Reshaping a minibinder for a DUF3300 domain-containing protein

Our target is a DUF3300 domain-containing protein from Chlorobiaceae.

Target sequence: MKKTIWLAAGVAGMLLGTPAIEARGAVNVQIRALNDHSFVIDSRPSFINLPERGFSVAVGTPYDIVYYDHRYYINQKGSWYRSSSYRGPWKVIREKNLPGKIRRHRLEDIKRYRDTEYSKISNRRTLEQQRSDENNRRVLEQQRSDENNRRVLEQQRSDENNRRVLEQQRSDENNRRVLEQQRHDENRR

Starting binder: SAEKDRIRMQIDMLVDSYDRQMAQARLRAAQGADPEAVQRRMQQILEDYVRQFYALSAELEAA

Predicted structure:
């Protein structure tokens, strides 16, 4: 037998409408009466505010959920539903009983408003990320430039020290030759 | 109103309690609890939530 209560199933059932087993008939009758439709909201939805429209719309969910004045409204298969909780239970309502701010718009337009506003937010986050990445690149480039400058200075000091060592060796070599020459001249013998 | 705001807070608390109890039931299943027992517990949690939600919703409409 298949279970119709998705929240109670050991397997995550995403669809209501599977008949409950007979041993749970009283529970299934109450749940079916509460859910006159086949949808389940299983996590708190994220909402985008549409300030010029006066309501908010869910994103990241397969459902068309509107939030207005402490209530959730869902359109499913042409019917509107209302609840004070996104978990339900949901009550079917006539379109005329939607708040005016929602009712004046077609569902297609509400979806378009959502998608447009989501694109604006996504574009802003992308630009902020690009700006952050550019700043990080500049910091890394400055670090590389500072490291290169340090290496150049160390190489210059090393070259200068090597030059001094070579000049000292030439001086020491010249002194040795002068002393050897003096010794030969004295022996002339 | 303040009375409606109080009832709305109670509904929010009810949703949080539901979520906590469901998370606990899922944890028991992950720890090896009997699947049938976990399912019955989850069903009881749902039934309690629905009963309390209707009671609070009736209060909200009356307020």
């Amino acid at each position: 037998m298949k279970k119709t209560i998705w929240l109670a199933a050991g397997v995550a059932g995403m669809l209501l409408g599977t008949p409950a087993i007979e041993a749970r008939g009283a529970v299934n009758v109450q749940i079916r009466a509460l859910n006159d439709h086949s949808f389940v909201i299983d996590s708190r939805p994220s909402f985008i505010n549409l300030p010029e429209r006066g309501f908010s719309v869910a994103v990241g969910t397969p459902y068309d959920i509107v939030y207005y004045d402490h209530r959730y409204y869902i359109n499913q298969k042409g019917s509107w539903y209302r609840s004070s909780s996104y978990r339900g239970p949901w009550k079917v309502i006539r379109e005329k009983n939607l708040p005016g701010k929602i009712r004046r718009h077609r569902l297609e337009d509400i979806k378009r408003y959502r998608d447009t506003e989501y694109s604006k937010i996504s574009n802003r986050r992308t630009l902020e990320q690009q700006r952050s990445d550019e700043n990080n690149r500049r910091v890394l480039e400055q670090q590389r430039s500072d490291e290169n400058n340090r290496r150049v200075l160390e190489q210059q000091r090393s070259d200068e020290n090597n030059r001094r060592v070579l000049e000292q060796q030439r001086s020491d070599e010249n002194n040795r030759r002068v002393l050897e020459q003096q010794r030969h001249d004295e022996n002339r013998r | 109103s303040a009375e409606k705001d109080r009832i709305r807070m109670q509904i929010d608390m009810l949703v949080d309690s539901y979520d906590r109890q469901m998370a606990q039931a899922r944890l028991r299943a992950a720890q090896g609890a009997d699947p049938e027992a976990v399912q019955r517990r989850m069903q009881q949690i749902l039934e309690d939530y629905v009963r309390q939600f209707y009671a609070l919703s009736a209060e909200l409409e009356a307020a």

Every structure and binding outcome here is a computational prediction, and none comes from an assay.

We begin by changing the binder's arginine 8 to lysine. Arg8, on the first helix, rests against the target's His70. The lysine variant is predicted to perform worse than the baseline, our starting design. No reliable pose emerges, so we cannot inspect its contacts. Both residues are positive, which suggests that arginine's reach or flat guanidinium group matters beside the histidine ring. We keep Arg8.

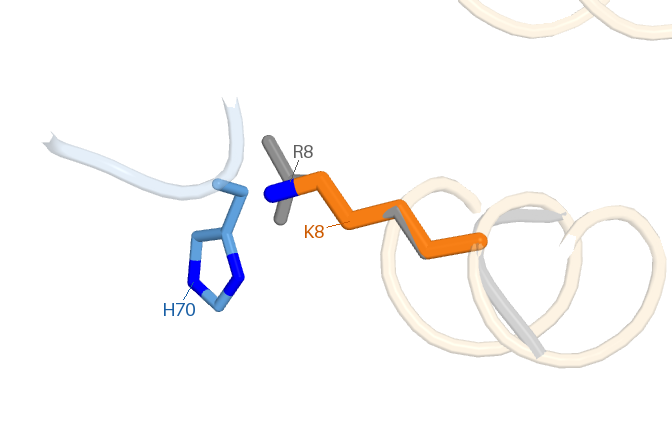
Arginine 8 to lysine is laid onto the earlier pose near His70, with the old side chain gray, the new one orange and target residues blue. Throughout, dashed lines are the polar contacts of just the one model drawn; the description keeps to bonds found in a majority of the models.

Round two takes glutamate 47 to glycine, on the second helix, where Glu47 has no lasting contact with the target. With glycine in place, the predicted verdict for binding is no change. The pose moves, but Gly47 makes no steady contact either, so this side chain seems dispensable here. The baseline stands.

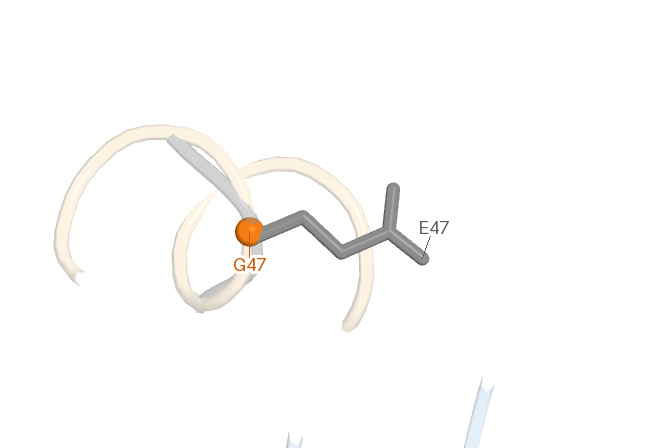
Glutamate 47 to glycine is shown with the old binder laid onto the new pose and no target residue close enough to draw.

Next we pair isoleucine 11 to glutamine with glutamate 47 to tryptophan. Ile11, on the first helix, grazes the target's Ser84 and Ser85, while Glu47 has no regular partner. Introducing the pair is predicted to lower binding, and the model settles on no trustworthy pose. Glutamine may disturb a hydrophobic patch, or tryptophan may crowd the target; we cannot separate them. Neither is kept.

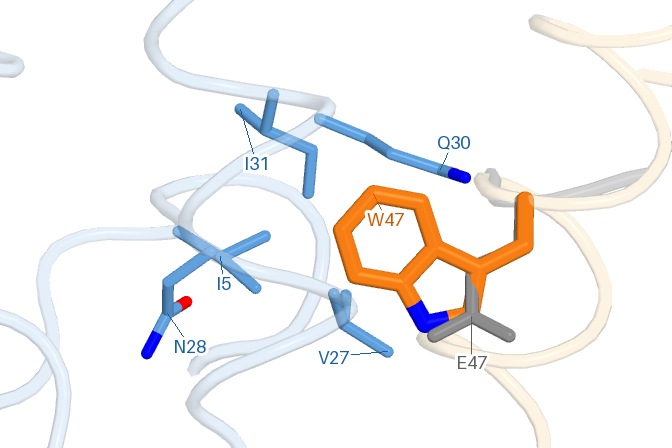
Glutamate 47 to tryptophan is laid onto the earlier pose near the target's Ile5, Val27, Asn28, Gln30 and Ile31.

Round four changes tyrosine 18 to leucine. This first-helix tyrosine lies against Arg87, in a loop of the target. The leucine variant is expected to perform worse than the baseline, and its placement is uncertain. An aromatic ring offers arginine a flat, electron-rich face, which leucine probably cannot replace with greasy bulk alone. Tyr18 stays.

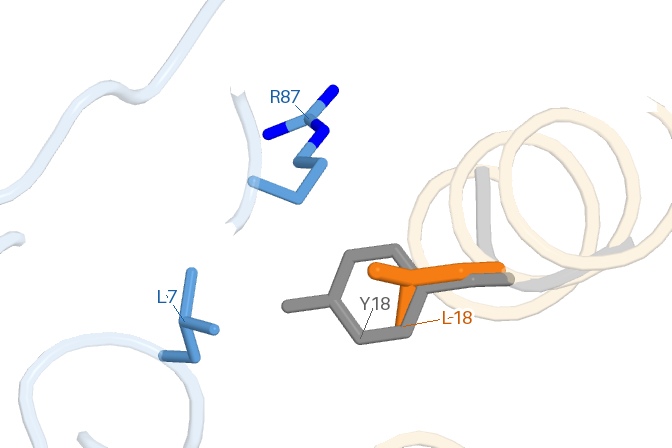
Tyrosine 18 to leucine is laid onto the earlier pose beside the target's Leu7 and Arg87.

Now we combine glutamine 43 to leucine with phenylalanine 53 to tyrosine, both on the second helix. Gln43 brushes the target's Arg24 and Val27, and Phe53 sits against its Ser85, Gly88 and Pro89. The computed verdict is impairment, with no dependable pose. The added hydroxyl might not fit against that loop, but the leucine could equally be responsible. We drop both.

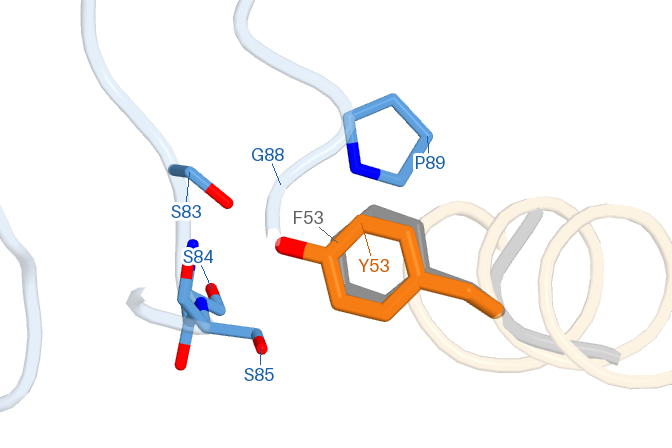
Phenylalanine 53 to tyrosine is laid onto the earlier pose among the target's Ser83, Ser84, Ser85, Gly88 and Pro89.

Round six changes glutamine 43 to tyrosine, on its own, at that same light contact with the target's Arg24 and Val27. Introducing tyrosine is predicted to lower binding. There is no convincing pose, and so slight an original contact does little to explain the loss. Perhaps this spot prefers a flexible, polar side chain. We retain Gln43.

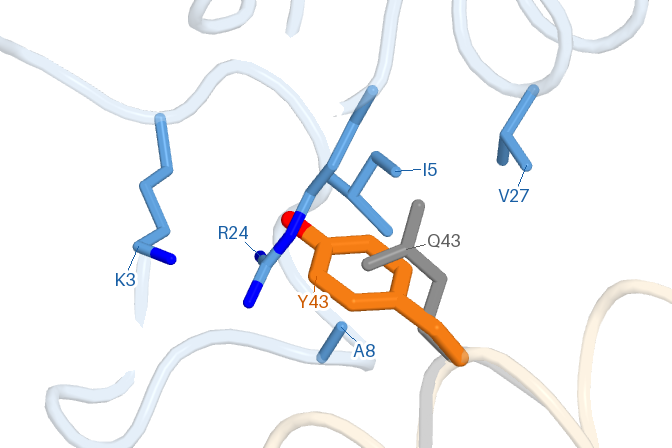
Glutamine 43 to tyrosine is laid onto the earlier pose near the target's Lys3, Ile5, Ala8, Arg24 and Val27.

We turn to tyrosine 49 to leucine, on the second helix. Tyr49 leans on the target's Arg87 and hydrogen bonds to Ser85 and the backbone of Gly88. In the prediction, this variant performs worse than the baseline and cannot be placed with confidence. Leucine has neither a ring nor a hydroxyl, so it plausibly gives up packing and hydrogen bonding together. Tyr49 remains.

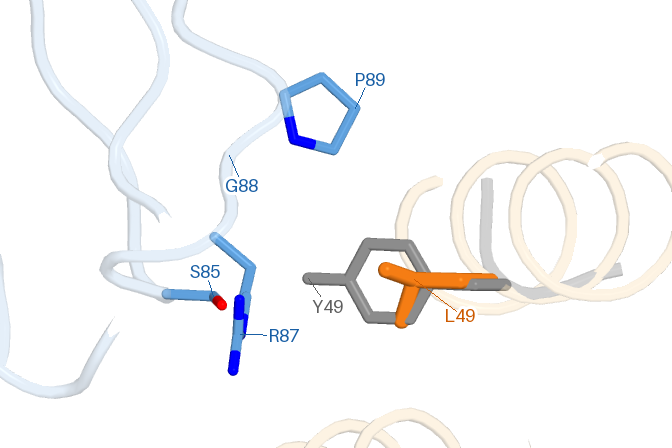
Tyrosine 49 to leucine is laid onto the earlier pose beside the target's Ser85, Arg87, Gly88 and Pro89.

Round eight joins glutamine 43 to tryptophan with tyrosine 49 to glycine. Gln43 skims the target's Arg24 and Val27, while Tyr49 grips the loop around Arg87. If both are introduced, the expected verdict is impairment. Again no clear pose forms. Each position has already resisted a single substitution, so either added bulk or the missing tyrosine could account for this. The baseline is unchanged.

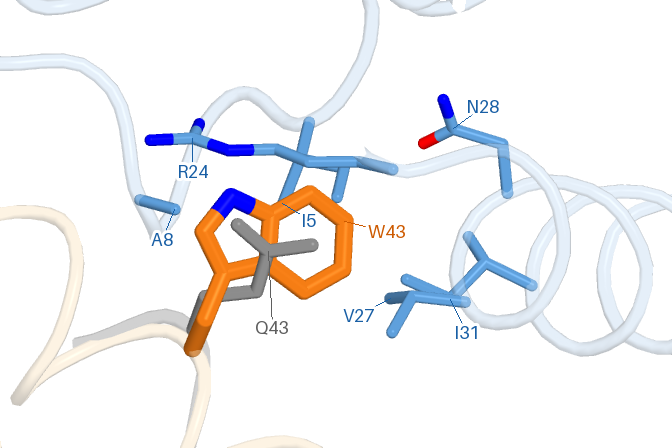
Glutamine 43 to tryptophan is laid onto the earlier pose near the target's Ile5, Ala8, Arg24, Val27, Asn28 and Ile31.

Next come phenylalanine 53 to histidine and tyrosine 54 to asparagine. Both rings rest on the target's Pro89, and Phe53 also meets Ser85 and Gly88. Introducing these substitutions is predicted to raise binding. His53 keeps that packing, extends it to Ser84, and hydrogen bonds to Ser85 and the Gly88 backbone, while Asn54 only grazes Pro89. As the pose shifts, the binder's Glu47 meets the target's Leu34, and its Glu61 forms a salt bridge with the target's Arg71. Tyr49 loses its Ser85 hydrogen bond and Arg87 packing. A compact, polar ring seems well suited to this serine-rich loop, though we cannot credit histidine alone. The pair enters the baseline.

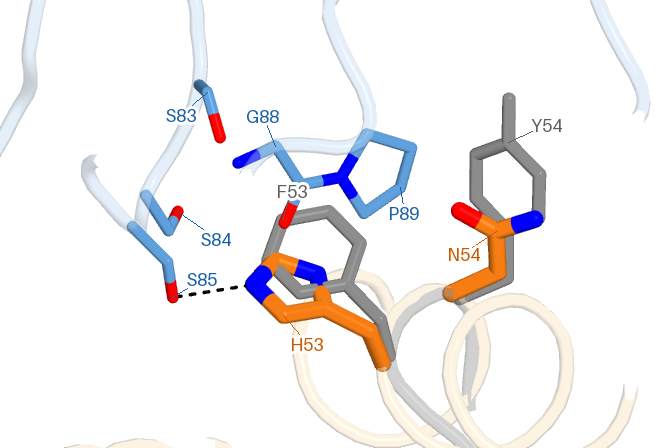
Phenylalanine 53 to histidine and tyrosine 54 to asparagine are shown by the target's Ser83, Ser84, Ser85, Gly88 and Pro89, with the old binder laid onto the new pose.

Round ten couples methionine 22 to glutamate with glutamine 39 to methionine. Met22, on the first helix, contacts the target's Ile31. Gln39, on the second, lies against the target's Val29 and hydrogen bonds to its Gln30 backbone. This variant is predicted to perform far worse than the baseline, with no credible pose. Methionine cannot replicate that hydrogen bond, and glutamate may sit badly here, but their shares are unknown. We discard both.

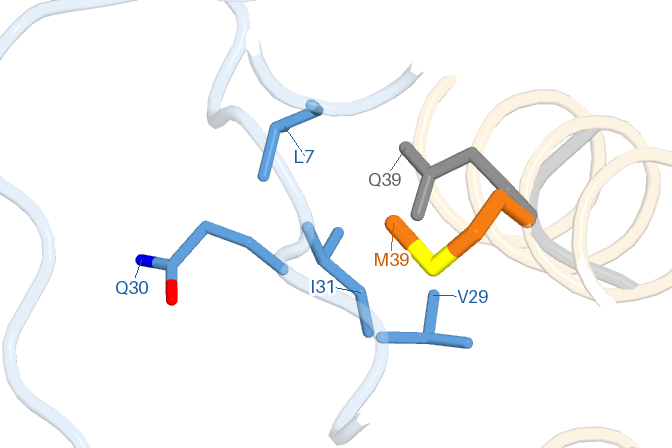
Glutamine 39 to methionine is laid onto the earlier pose near the target's Leu7, Val29, Gln30 and Ile31.

Now we take methionine 22 to arginine and serine 57 to aspartate. Met22 rests on the target's Ile31, and Ser57, on the second helix, just reaches its Ser84. The predicted verdict is a large improvement. In the shifted pose, Asp57 hydrogen bonds to Ser84, and Tyr49 regains its packing against Arg87. A carboxylate is a good acceptor for a serine hydroxyl, which may explain some of the gain. Arg22, however, ends up near the target's Arg87, a like charge, so its contacts do not explain the result. We carry both forward without knowing which matters more.

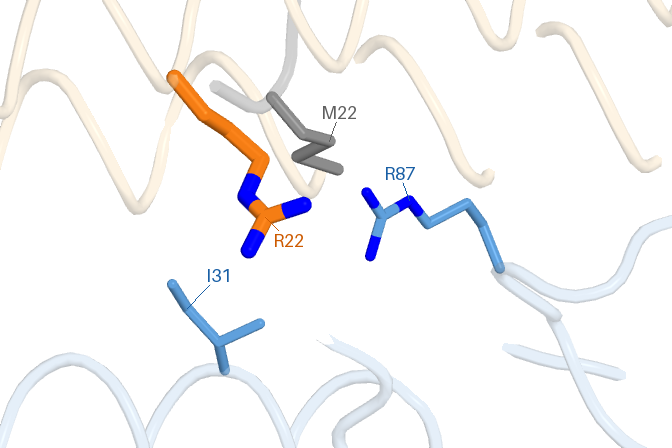
Methionine 22 to arginine is shown with the target's Ile31 and Arg87.

Round twelve changes aspartate 48 to asparagine, at a second-helix position with no stable target contact. Introducing asparagine is expected to leave binding about where it is. The pose shifts, yet Asn48 finds no partner either, suggesting that this charge matters little to the interface. We stay with Asp48.

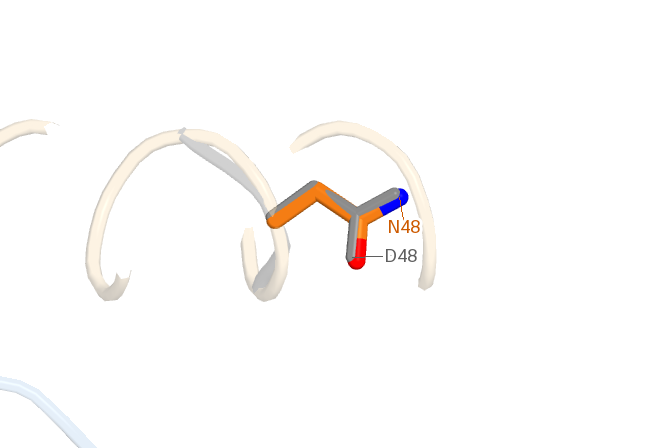
Aspartate 48 to asparagine is shown with the old binder laid onto the new pose and no target residue within drawing range.

We move to aspartate 19 to glutamine, together with proline 35 to valine. Asp19, on the first helix, forms a salt bridge with the target's Arg87; Pro35, on the second, makes no persistent contact. The variant is predicted to perform far worse than the baseline, and its pose is unresolved. Losing the salt bridge is the natural suspect, although replacing proline could also alter the binder's own shape. Neither substitution survives.

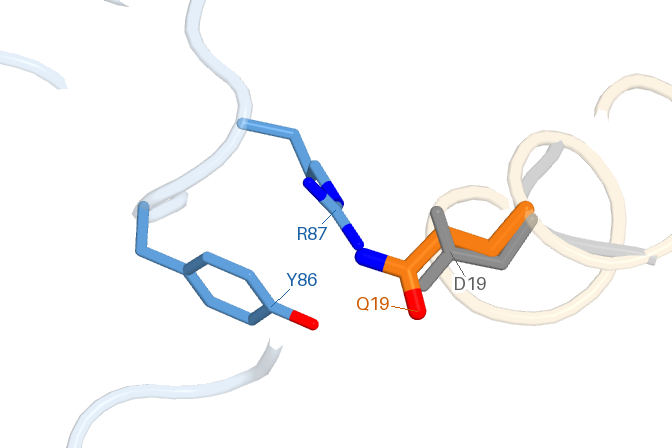
Aspartate 19 to glutamine is laid onto the earlier pose beside the target's Tyr86 and Arg87.

Round fourteen takes alanine 29 to leucine, late in the first helix, where alanine has no steady hold on the target. With leucine introduced, the computed verdict is improvement. Leu29 nestles against the target's Ile21, probably supplying a hydrophobic contact that alanine is too short to make. The pose adjusts too: the binder's Val15 gains contact with Arg87, while its Leu46 leaves the target's Ile31. Leu29 joins the baseline.

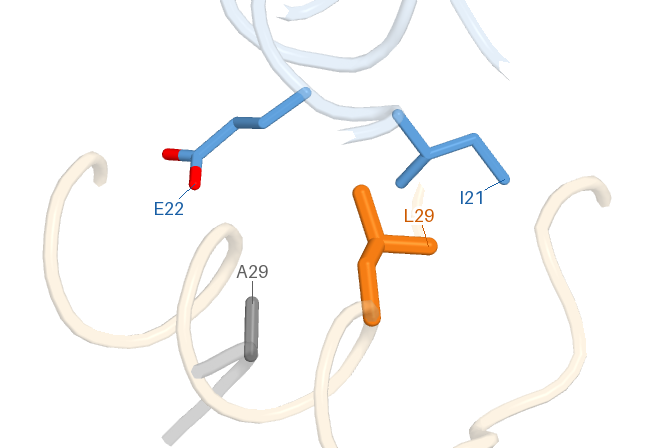
Alanine 29 to leucine is shown with the target's Ile21 and Glu22.

We revisit tyrosine 49 to leucine on this baseline, where Tyr49 lies against the target's Arg87 and Gly88 and hydrogen bonds to the Gly88 backbone. Introducing leucine is predicted to lower binding sharply, leaving no reliable pose. Even with His53 bonding to the same loop, the tyrosine's ring, hydroxyl or both apparently remain necessary. We keep it.

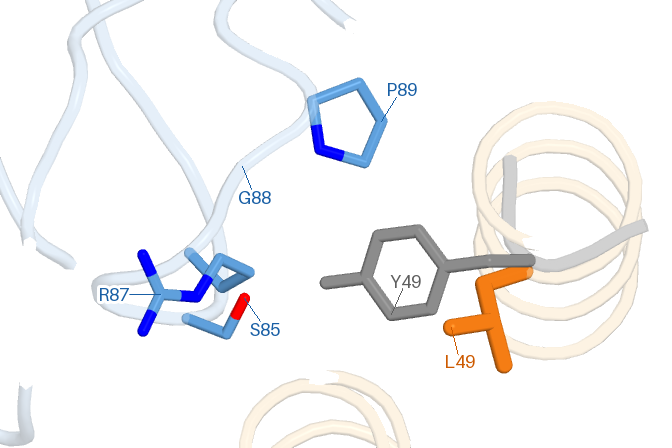
Tyrosine 49 to leucine is laid onto the baseline's pose near the target's Ser85, Arg87, Gly88 and Pro89.

Round sixteen changes asparagine 54 to threonine, where Asn54 lightly touches the target's Pro89. The threonine variant is predicted to perform on par with the baseline. Despite a shift in pose, Thr54 makes the same glancing contact, so either small polar residue seems acceptable. Asn54 stays.

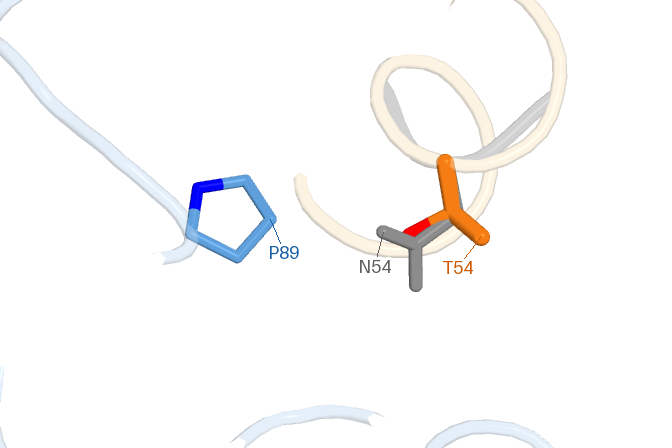
Asparagine 54 to threonine is shown beside the target's Pro89, with the old binder laid onto the new pose.

Our best design is therefore the one from round fourteen, carrying Arg22, Leu29, His53, Asn54 and Asp57. It is predicted to bind far better than the starting design, with a confidently modelled interface.

Final binder: SAEKDRIRMQIDMLVDSYDRQRAQARLRLAQGADPEAVQRRMQQILEDYVRQHNALDAELEAA

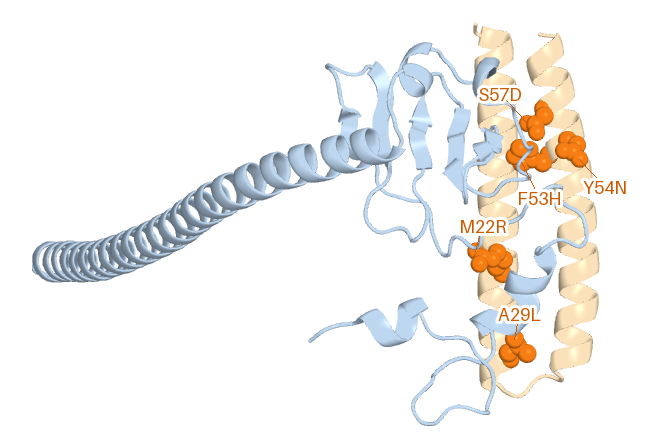
The whole final complex shows the target in pale blue and the binder in pale orange, with side chains that differ from the start as orange spheres.

So what does this target want? The predictions favor a binder that surrounds its loop from Ser84 to Pro89. Around the target's Arg87, they favor tyrosines at binder positions 18 and 49, hydrophobic support from Val15, and a negative charge at 19, where aspartate also hydrogen bonds to the target's Tyr86. Along the serines and Gly88 backbone, they favor hydrogen-bonding partners such as His53 and Asp57, though each arrives with a companion substitution.

Farther out, the predictions favor Arg8 against the target's His70 and Leu29 against its Ile21. The final model also pairs the binder's Arg26, Glu61 and Leu46 with the target's Asp42, Arg71 and Leu34, respectively, all untested by substitution. Positions 48 and 54 tolerate the modest swaps tried. The predictions argue against leucine in place of either central tyrosine, lysine at 8 and tyrosine at 43, and, less certainly, against other bulky or greasy residues at 43 or removing the charge at 19.